An arginine stands out on the strands that form this binding site, a positive charge in a surface otherwise made of glutamates and hydrophobic side chains. The target is a (2Fe-2S)-binding protein from a Bdellovibrionales bacterium, possibly a single domain of it, and the binder is a nanobody. Every structure and outcome here comes from computation, and none from experiment.

Target sequence: MSSTVKKPKEKPILFLPQEIEVKADSNSTLLEVALRHRVDLNHSCGGMGSCTTCRVFVLEGIESLGPRSELELERAEERYFADNERLSCQIAALPGLVVRIPSSSTS

Starting nanobody: DVQLQASGGGSVQAGGSLRLSCVASQNISIFDAMGWYRQVPGSQRERVALILRTRTLYAGSVEGRFTISRDNAKNSIYLQMNNLKPEDSAVYYCRALIETGYWGQGTQVTVSS

Here is the predicted structure of the unmutated complex.
């Protein structure tokens, strides 16, 4: 027990296209972590999952997110989400995620 | 659709070098990132190196030994692998990142002790 290595190798989260790396926080949603670090990510419904403006493309780490919940699945089906399209307000900010934020310049 | 073709793998003794190439079917300047990943049987693919528009990222296990580079004119990225170790043996895949990730076919790297 002595001299425990307390530096677990946690891979940061990478937001694209901004190229911003942030520390993971499994107790928060990806949206919450993005906003805390000033990553520009739309969220019209305030993270309640009733809209799709907080959607992201998950490029790495989708395996650790698990399947969509019933709420997220409903939105994904309504909007024809690709398999890697997830709602950042509905997924945990896990280590090693690489996500691409869709353009917000048009609605 | 994007097609990626990785090449340059092979067998080499520990301490040796190899250079991998990945050629894309379209202009690579459109991607947010391109990278190299590797996989041994029974494990998940791990990212080895990523080249972004403004920076590069490396896995800690290869930092200082591997160098990723890009040549937009040839629609290619490269991975220069120096001081190879048996632990580097894997199938190496290139990948291009935009809204979806596109994978190449992979190239085998085998490092014998």
């Amino acid at each position: 027990m002595s001299s425990t290595v307390k530096k677990p190798k946690e891979k940061p989260i990478l937001f694209l296209p901004q190229e911003i790396e942030v520390k993971a926080d499994s107790n928060s949603t990806l949206l919450e972590v993005a906003l805390r670090h000033r990553v520009d990510l739309n969220h019209s419904c305030g993270g309640m999952g009733s809209c799709t403006t907080c959607r992201v493309f998950v490029l790495e780490g989708i395996e650790s997110l698990g399947p969509r919940s019933e709420l997220e699945l409903e939105r994904a089906e309504e909007r024809y989400f690709a398999d890697n399209e997830r709602l950042s307000c509905q997924i945990a900010a896990l280590p090693g995620l690489v996500v691409r934020i869709p353009s917000s310049s048009t609605s | 659709d994007v097609q990626l073709q990785a090449s340059g793998g092979g067998s080499v003794q520990a301490g040796g070098s190899l250079r991998l190439s990945c050629v894309a079917s379209q202009n690579i300047s459109i991607f947010d990132a391109m990278g190299w990943y590797r996989q041994v049987p029974g494990s998940q693919r791990e990212r080895v190196a990523l080249i972004l528009r403004t920076r590069t990222l490396y896995a800690g296990s290869v930092e200082g030994r591997f160098t990723i580079s890009r040549d937009n004119a040839k629609n290619s990225i490269y991975l220069q692998m120096n001081n190879l170790k048996p632990e580097d043996s894997a199938v190496y895949y290139c990948r291009a990142l935009i809204e979806t990730g596109y994978w190449g076919q992979g190239t085998q790297v085998t490092v014998s002790s």

Numbering is sequential along each chain and follows no antibody scheme. At the start, the nanobody's CDR1 forms a salt bridge with the target's arginine, R100. CDR2 lies along target E19 and E21, CDR3 covers target F57 and L59, and framework residues Y37 and R47 meet target E60. Each variant carries one or more replacements in the nanobody and is compared with the parent, the best design up to that point.

The first variant combines I30R in CDR1 with E99Y in CDR3. I30 has no steady contact with the target, while E99 rests on target F57 and hydrogen-bonds through its backbone to target N84. For this variant, the predicted strength of binding grows, and it becomes the parent. R30 also stays clear of the target. Y99 keeps the glutamate's contacts and adds packing and a hydrogen bond with target R100, against which binder D32 now packs too. An aromatic ring with a polar tip plausibly suits a spot between phenylalanine and arginine, although neither replacement is tested alone.

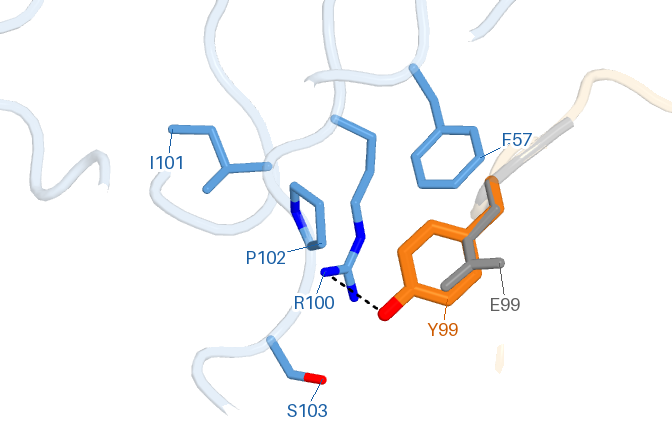
E99Y beside target F57, R100 and P102, with the old side chain gray, the new one orange and target residues blue. In every panel, a dashed line is a polar contact in that particular model; only those that persist from model to model count as bonds in the text.

D32G removes the CDR1 side chain that packs on target L16, P17 and R100 and forms the salt bridge with R100. Introduced into the binder, it gives a predicted affinity that is severely compromised. G32 only grazes target E19. Binder A33 and L97 pick up contacts with target L16, and the L97 backbone bonds to R100, but binder R95 loses a salt bridge to target E60. The likely lesson is that these rearrangements cannot replace a carboxylate paired with the arginine.

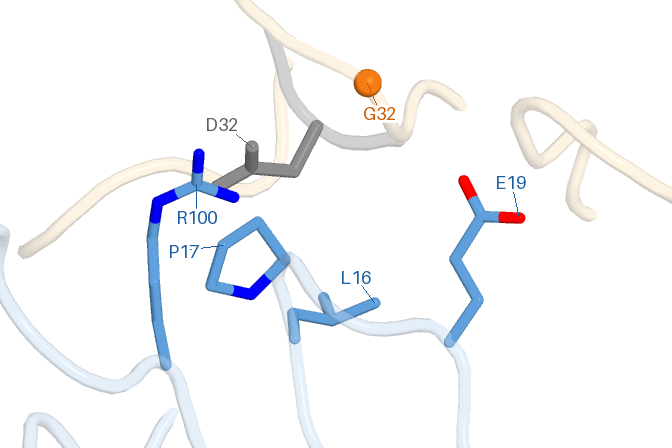
D32G with target L16, P17, E19 and R100.

L52F and Y99L together move aromatic character from CDR3 to CDR2. In the parent, L52 packs on target L14 and E19, and Y99 lies against target F57 and R100. It seems from the prediction that this pair is highly unfavorable to binding. No reliable complex emerges, so there are no new contacts to read. Leucine lacks the tyrosine's ring and hydroxyl, and phenylalanine may crowd position 52, but either change could be responsible.

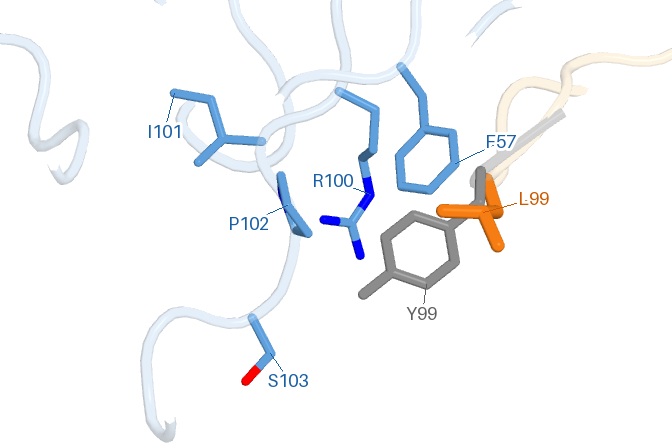
Y99L with target F57, R100 and P102.

L97Y enlarges a CDR3 leucine that packs on target L59. The computed effect on binding is strongly unfavorable. Y97 still touches L59 and even adds a hydrogen bond to target E60, so the contacts alone do not explain the loss. The ring may fit poorly where a leucine sits comfortably.

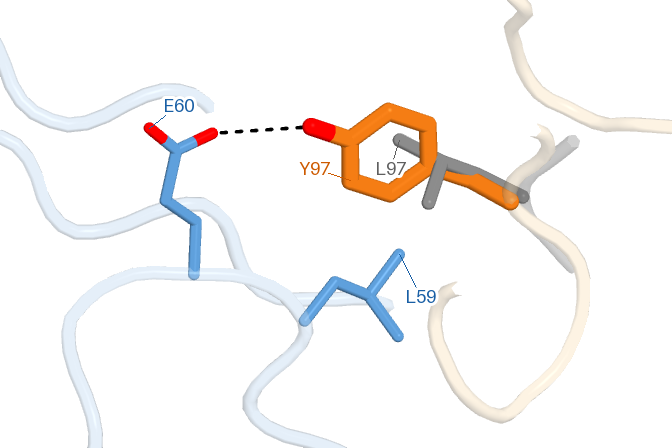
L97Y with target L59 and E60.

L52K places a positive charge at the CDR2 position that touches target L14 and E19. For this variant, the predicted strength of binding shrinks drastically, and the binder finds no dependable placement. A nearby glutamate might seem to invite lysine, but the position probably needs a compact nonpolar side chain more than a complementary charge.

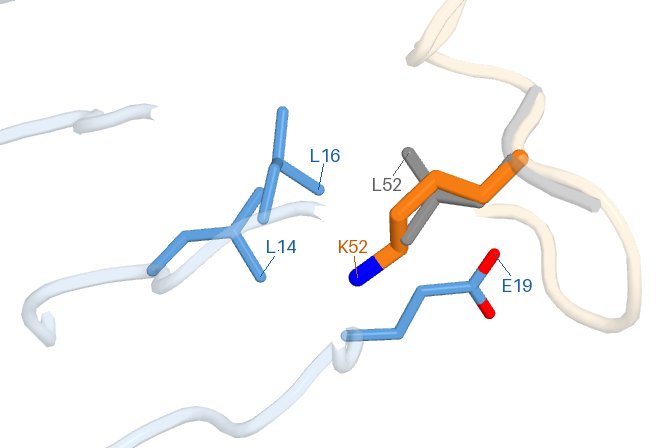
L52K, laid onto the parent's pose, with target L14, L16 and E19.

T54S removes a methyl group from a CDR2 residue that packs on target E19 and hydrogen-bonds to it through both backbone and side chain. Introduced into the binder, it gives a modelled affinity that is essentially conserved, and the parent stands. S54 keeps the hydrogen bonds and gives up the packing, which suggests that the methyl contributes little.

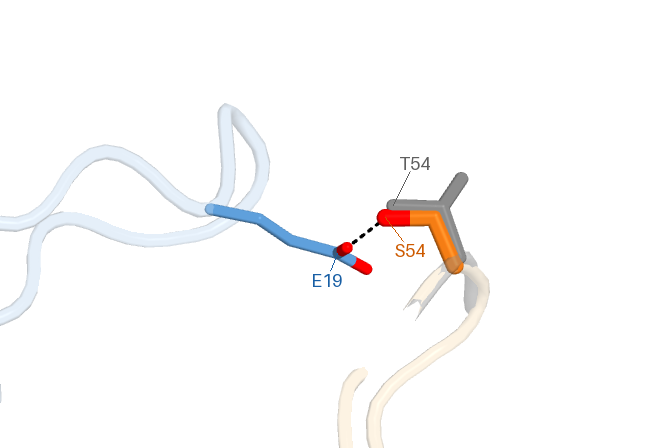
T54S with target E19.

G101Q adds a side chain to a CDR3 glycine that just brushes target L59. When placed in the parent, it appears unfavorable to predicted binding. Q101 makes no lasting contact with the target. The cause may lie within the loop, since glycine permits backbone shapes that are costly for other residues.

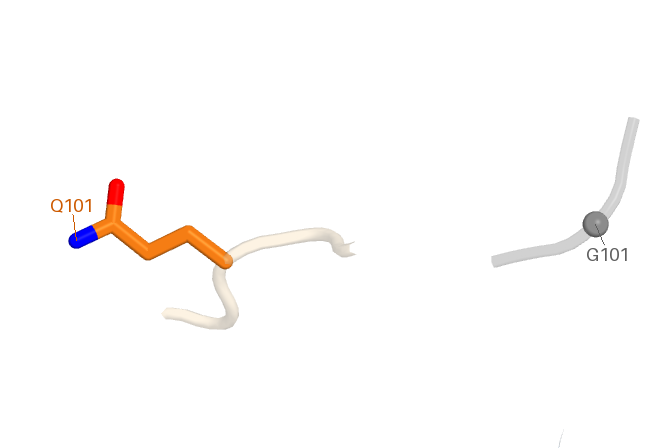
G101Q, with the parent laid onto the new pose and no target residue close enough to draw.

R95Y changes a CDR3 arginine that hydrogen-bonds to the backbone of target L59 and forms a salt bridge with target E60. The computed effect is very unfavorable for binding, and no credible pose remains. Tyrosine can donate a hydrogen bond, but it presumably cannot reproduce the flexible reach and charge of arginine.

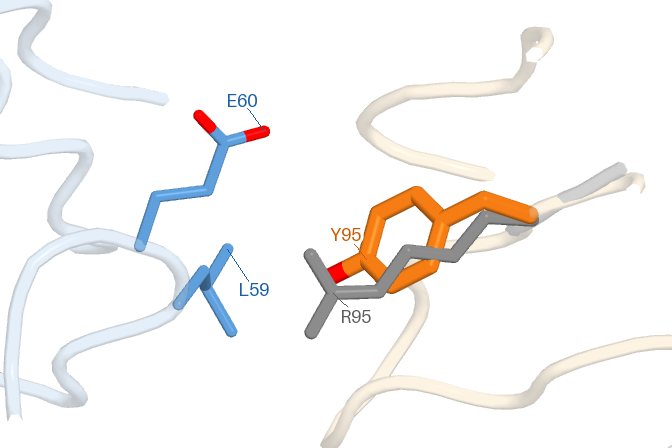
R95Y, laid onto the parent's pose, with target L59 and E60.

R95W tries a larger ring, bearing an NH donor, in place of the same contacts with target L59 and E60. For this variant, the predicted strength of binding falls steeply, again without a trustworthy pose. More surface apparently does not make up for the missing guanidinium group.

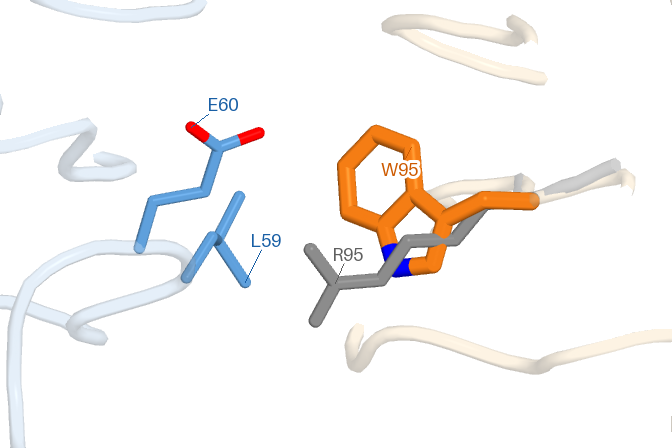
R95W, laid onto the parent's pose, with target L59 and E60.

R55Y replaces a CDR2 arginine that forms a salt bridge with target E21 and a hydrogen bond to the backbone of target E19. Introduced into the binder, it leaves the expected affinity about where it was, and it is not adopted. Y55 simply packs on E21. Either that packing compensates, or the arginine's polar contacts are worth little.

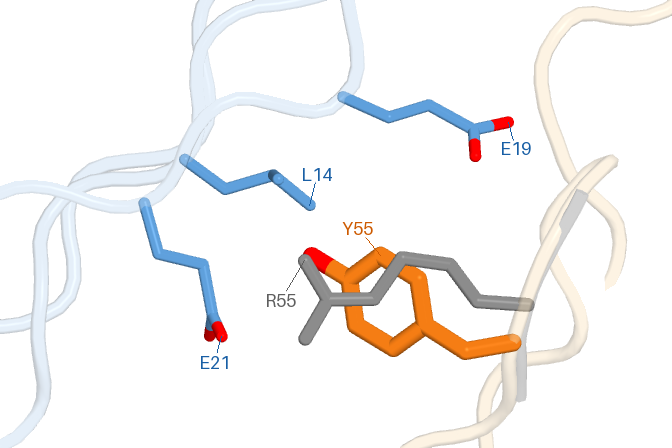
R55Y with target L14, E19 and E21.

R55G removes that side chain altogether, along with its links to target E19 and E21. The prediction suggests that this replacement is favorable to binding, and the variant becomes the parent. G55 has only a glancing contact with E19, so no new interaction accounts for the gain. Glycine may ease the CDR2 turn. With the tyrosine result, this implies that the salt bridge to E21 is dispensable.

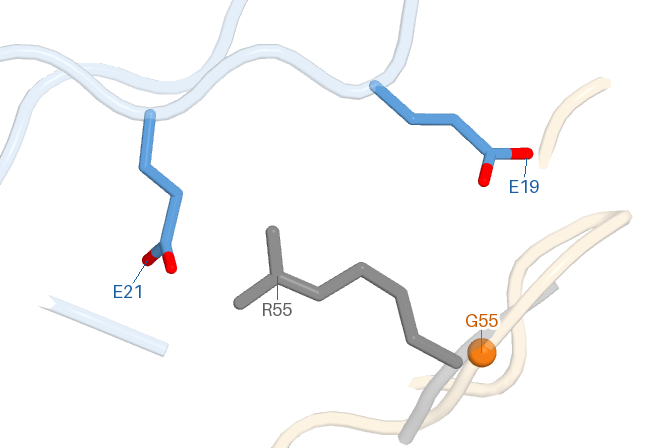
R55G with target E19 and E21.

T54R puts a long, charged side chain where threonine packs on and hydrogen-bonds to target E19. The computed effect is roughly neutral for binding, so threonine stays. R54 keeps the packing and the backbone bond, and trades the side-chain bond to E19 for one to the backbone of target Q18. Binder Y99 also gains hydrogen bonds to target S103. Threonine, serine and arginine share the backbone bond to E19, which is probably what matters here.

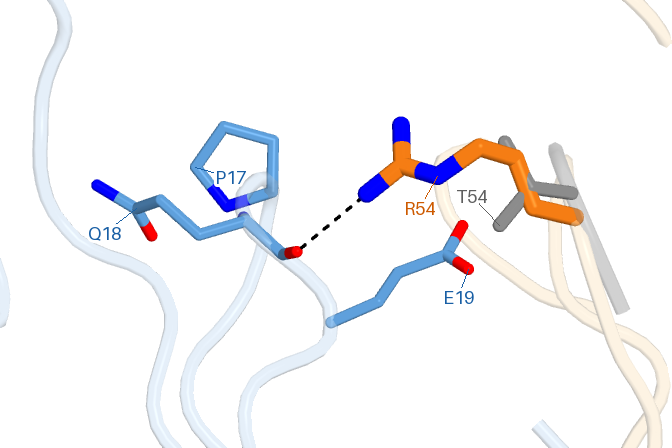
T54R with target P17, Q18 and E19.

I98S makes a hydrophobic CDR3 residue small and polar, at a position that only skims target L59 and R100. For this variant, the predicted strength of binding grows, making it the new parent. S98 is just as peripheral, but neighboring Y99 gains a hydrogen bond to the backbone of target S103, while binder D32 loses its packing on target P17. The benefit may be indirect, with a smaller residue letting the loop seat its tyrosine better.

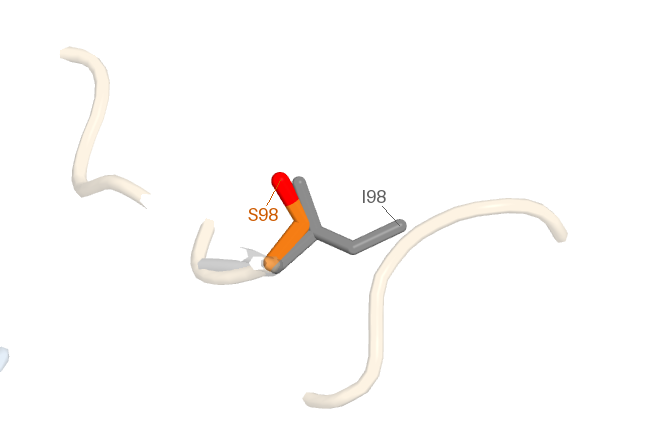
I98S, with no target residue close enough to draw.

T100K lengthens and charges a CDR3 residue in faint contact with target L59 and N84. Introduced into the binder, it gives a predicted affinity that is little changed, and the parent is retained. K100 likewise hardly meets the target, which probably explains the tolerance. The salt bridge from binder R95 to target E60, absent in this parent, reappears without evident benefit.

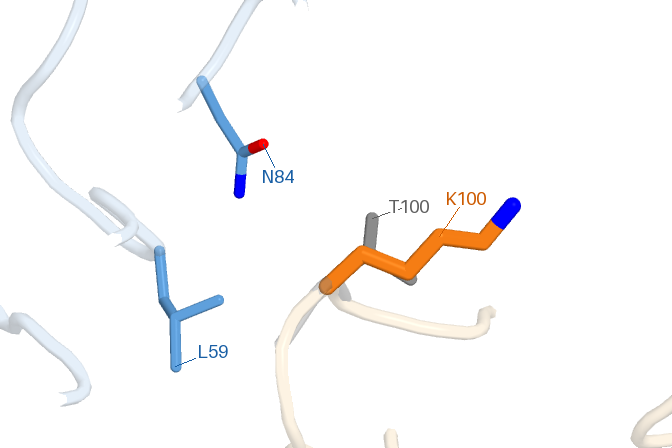
T100K with target L59 and N84.

L52Y and Y99W enlarge side chains in both CDR2 and CDR3. L52 now packs on target E19, while Y99 packs on target F57, R100 and P102 and hydrogen-bonds to N84, R100 and S103. Placed in the parent, the pair seems very unfavorable to modelled binding. Y52 spreads over target L14, E19 and E21 and bonds to E21, which binder L57 no longer touches. W99 retains only the F57 packing and the backbone bond to N84. Losing the tyrosine's network is a plausible cause, but crowding at position 52 could also contribute.

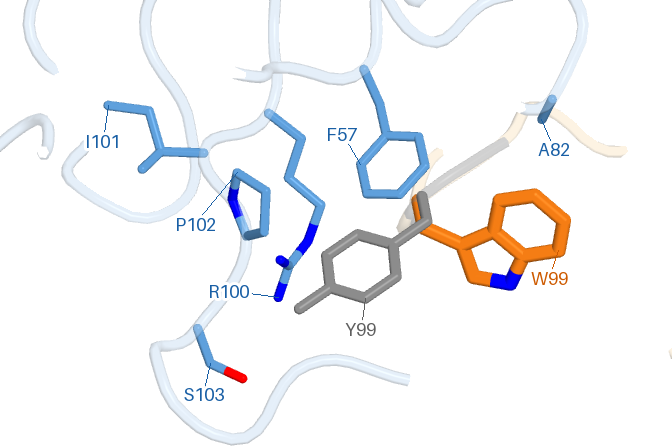
Y99W with target F57, R100, P102 and S103.

R95F offers a purely nonpolar ring where, in this parent, the arginine hydrogen-bonds to the backbone of target L59. The computed effect on binding is severely unfavorable, with no convincing complex. All three aromatic residues behave alike here, which points to a need for arginine's shape and polar tip even when its salt bridge is absent.

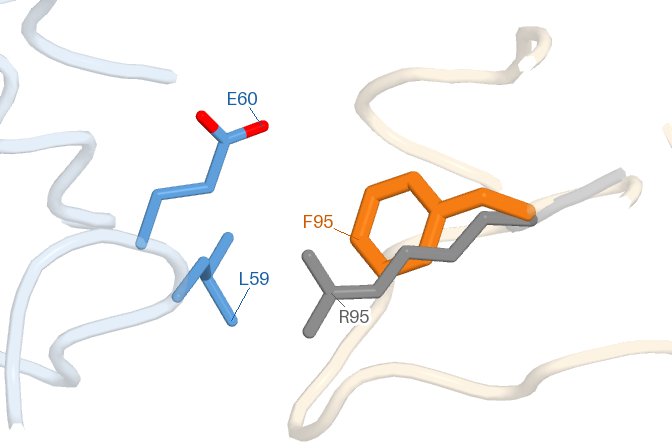
R95F, laid onto the parent's pose, with target L59 and E60.

L97V shortens the CDR3 leucine that rests on target L59. For this variant, the predicted strength of binding shrinks, though less sharply than with tyrosine. V97 still packs on L59, perhaps less snugly. Since both larger and smaller residues lose ground, the position appears to select for leucine's size and shape.

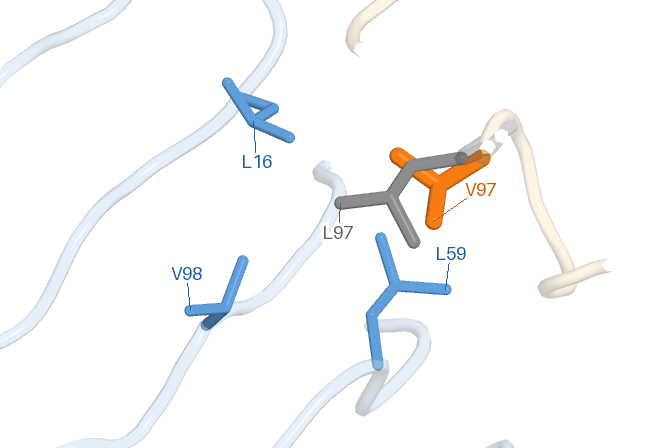
L97V with target L16, L59 and V98.

The best design overall is the I98S variant, which carries I30R, R55G, I98S and E99Y. Its interface is modelled with confidence, and its predicted binding is far better than that of the starting nanobody.

Final nanobody: DVQLQASGGGSVQAGGSLRLSCVASQNISRFDAMGWYRQVPGSQRERVALILRTGTLYAGSVEGRFTISRDNAKNSIYLQMNNLKPEDSAVYYCRALSYTGYWGQGTQVTVSS

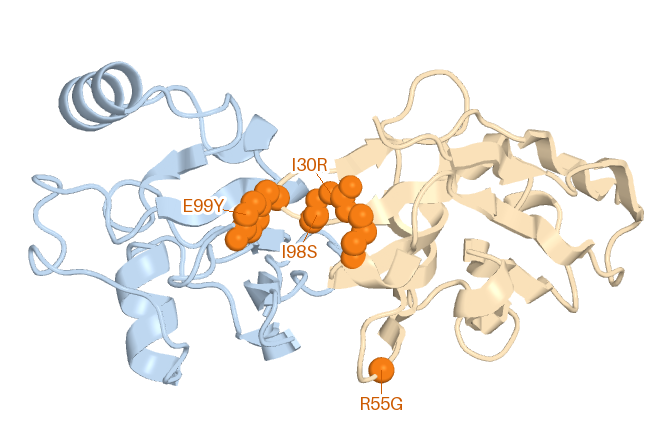
The final complex, with the target pale blue, the binder pale orange and the side chains that differ from the start as orange spheres.

The predictions favor a binder that surrounds target R100 with an aspartate at position 32 and a tyrosine at 99, the latter also covering target F57 and P102. The evidence for that tyrosine comes only from paired replacements. At target L59, they favor a leucine at binder position 97 for packing and an arginine at 95 for the backbone hydrogen bond. Framework Y37 and R47 still hold target E60, though neither is varied. Along target E19, the preference is for backbone hydrogen bonds from binder positions 53 and 54, with leucine beside them at 52.

Small residues do best at binder positions 55, 98 and 101, while 54 and 100 tolerate the replacements tried. The changes to avoid, by these predictions, are removal of the D32 side chain, aromatic rings at 95 or 97, valine at 97, and lysine or possibly a ring at 52. An added hydrogen bond or salt bridge to one of this target's glutamates is, by itself, a poor guide to predicted affinity.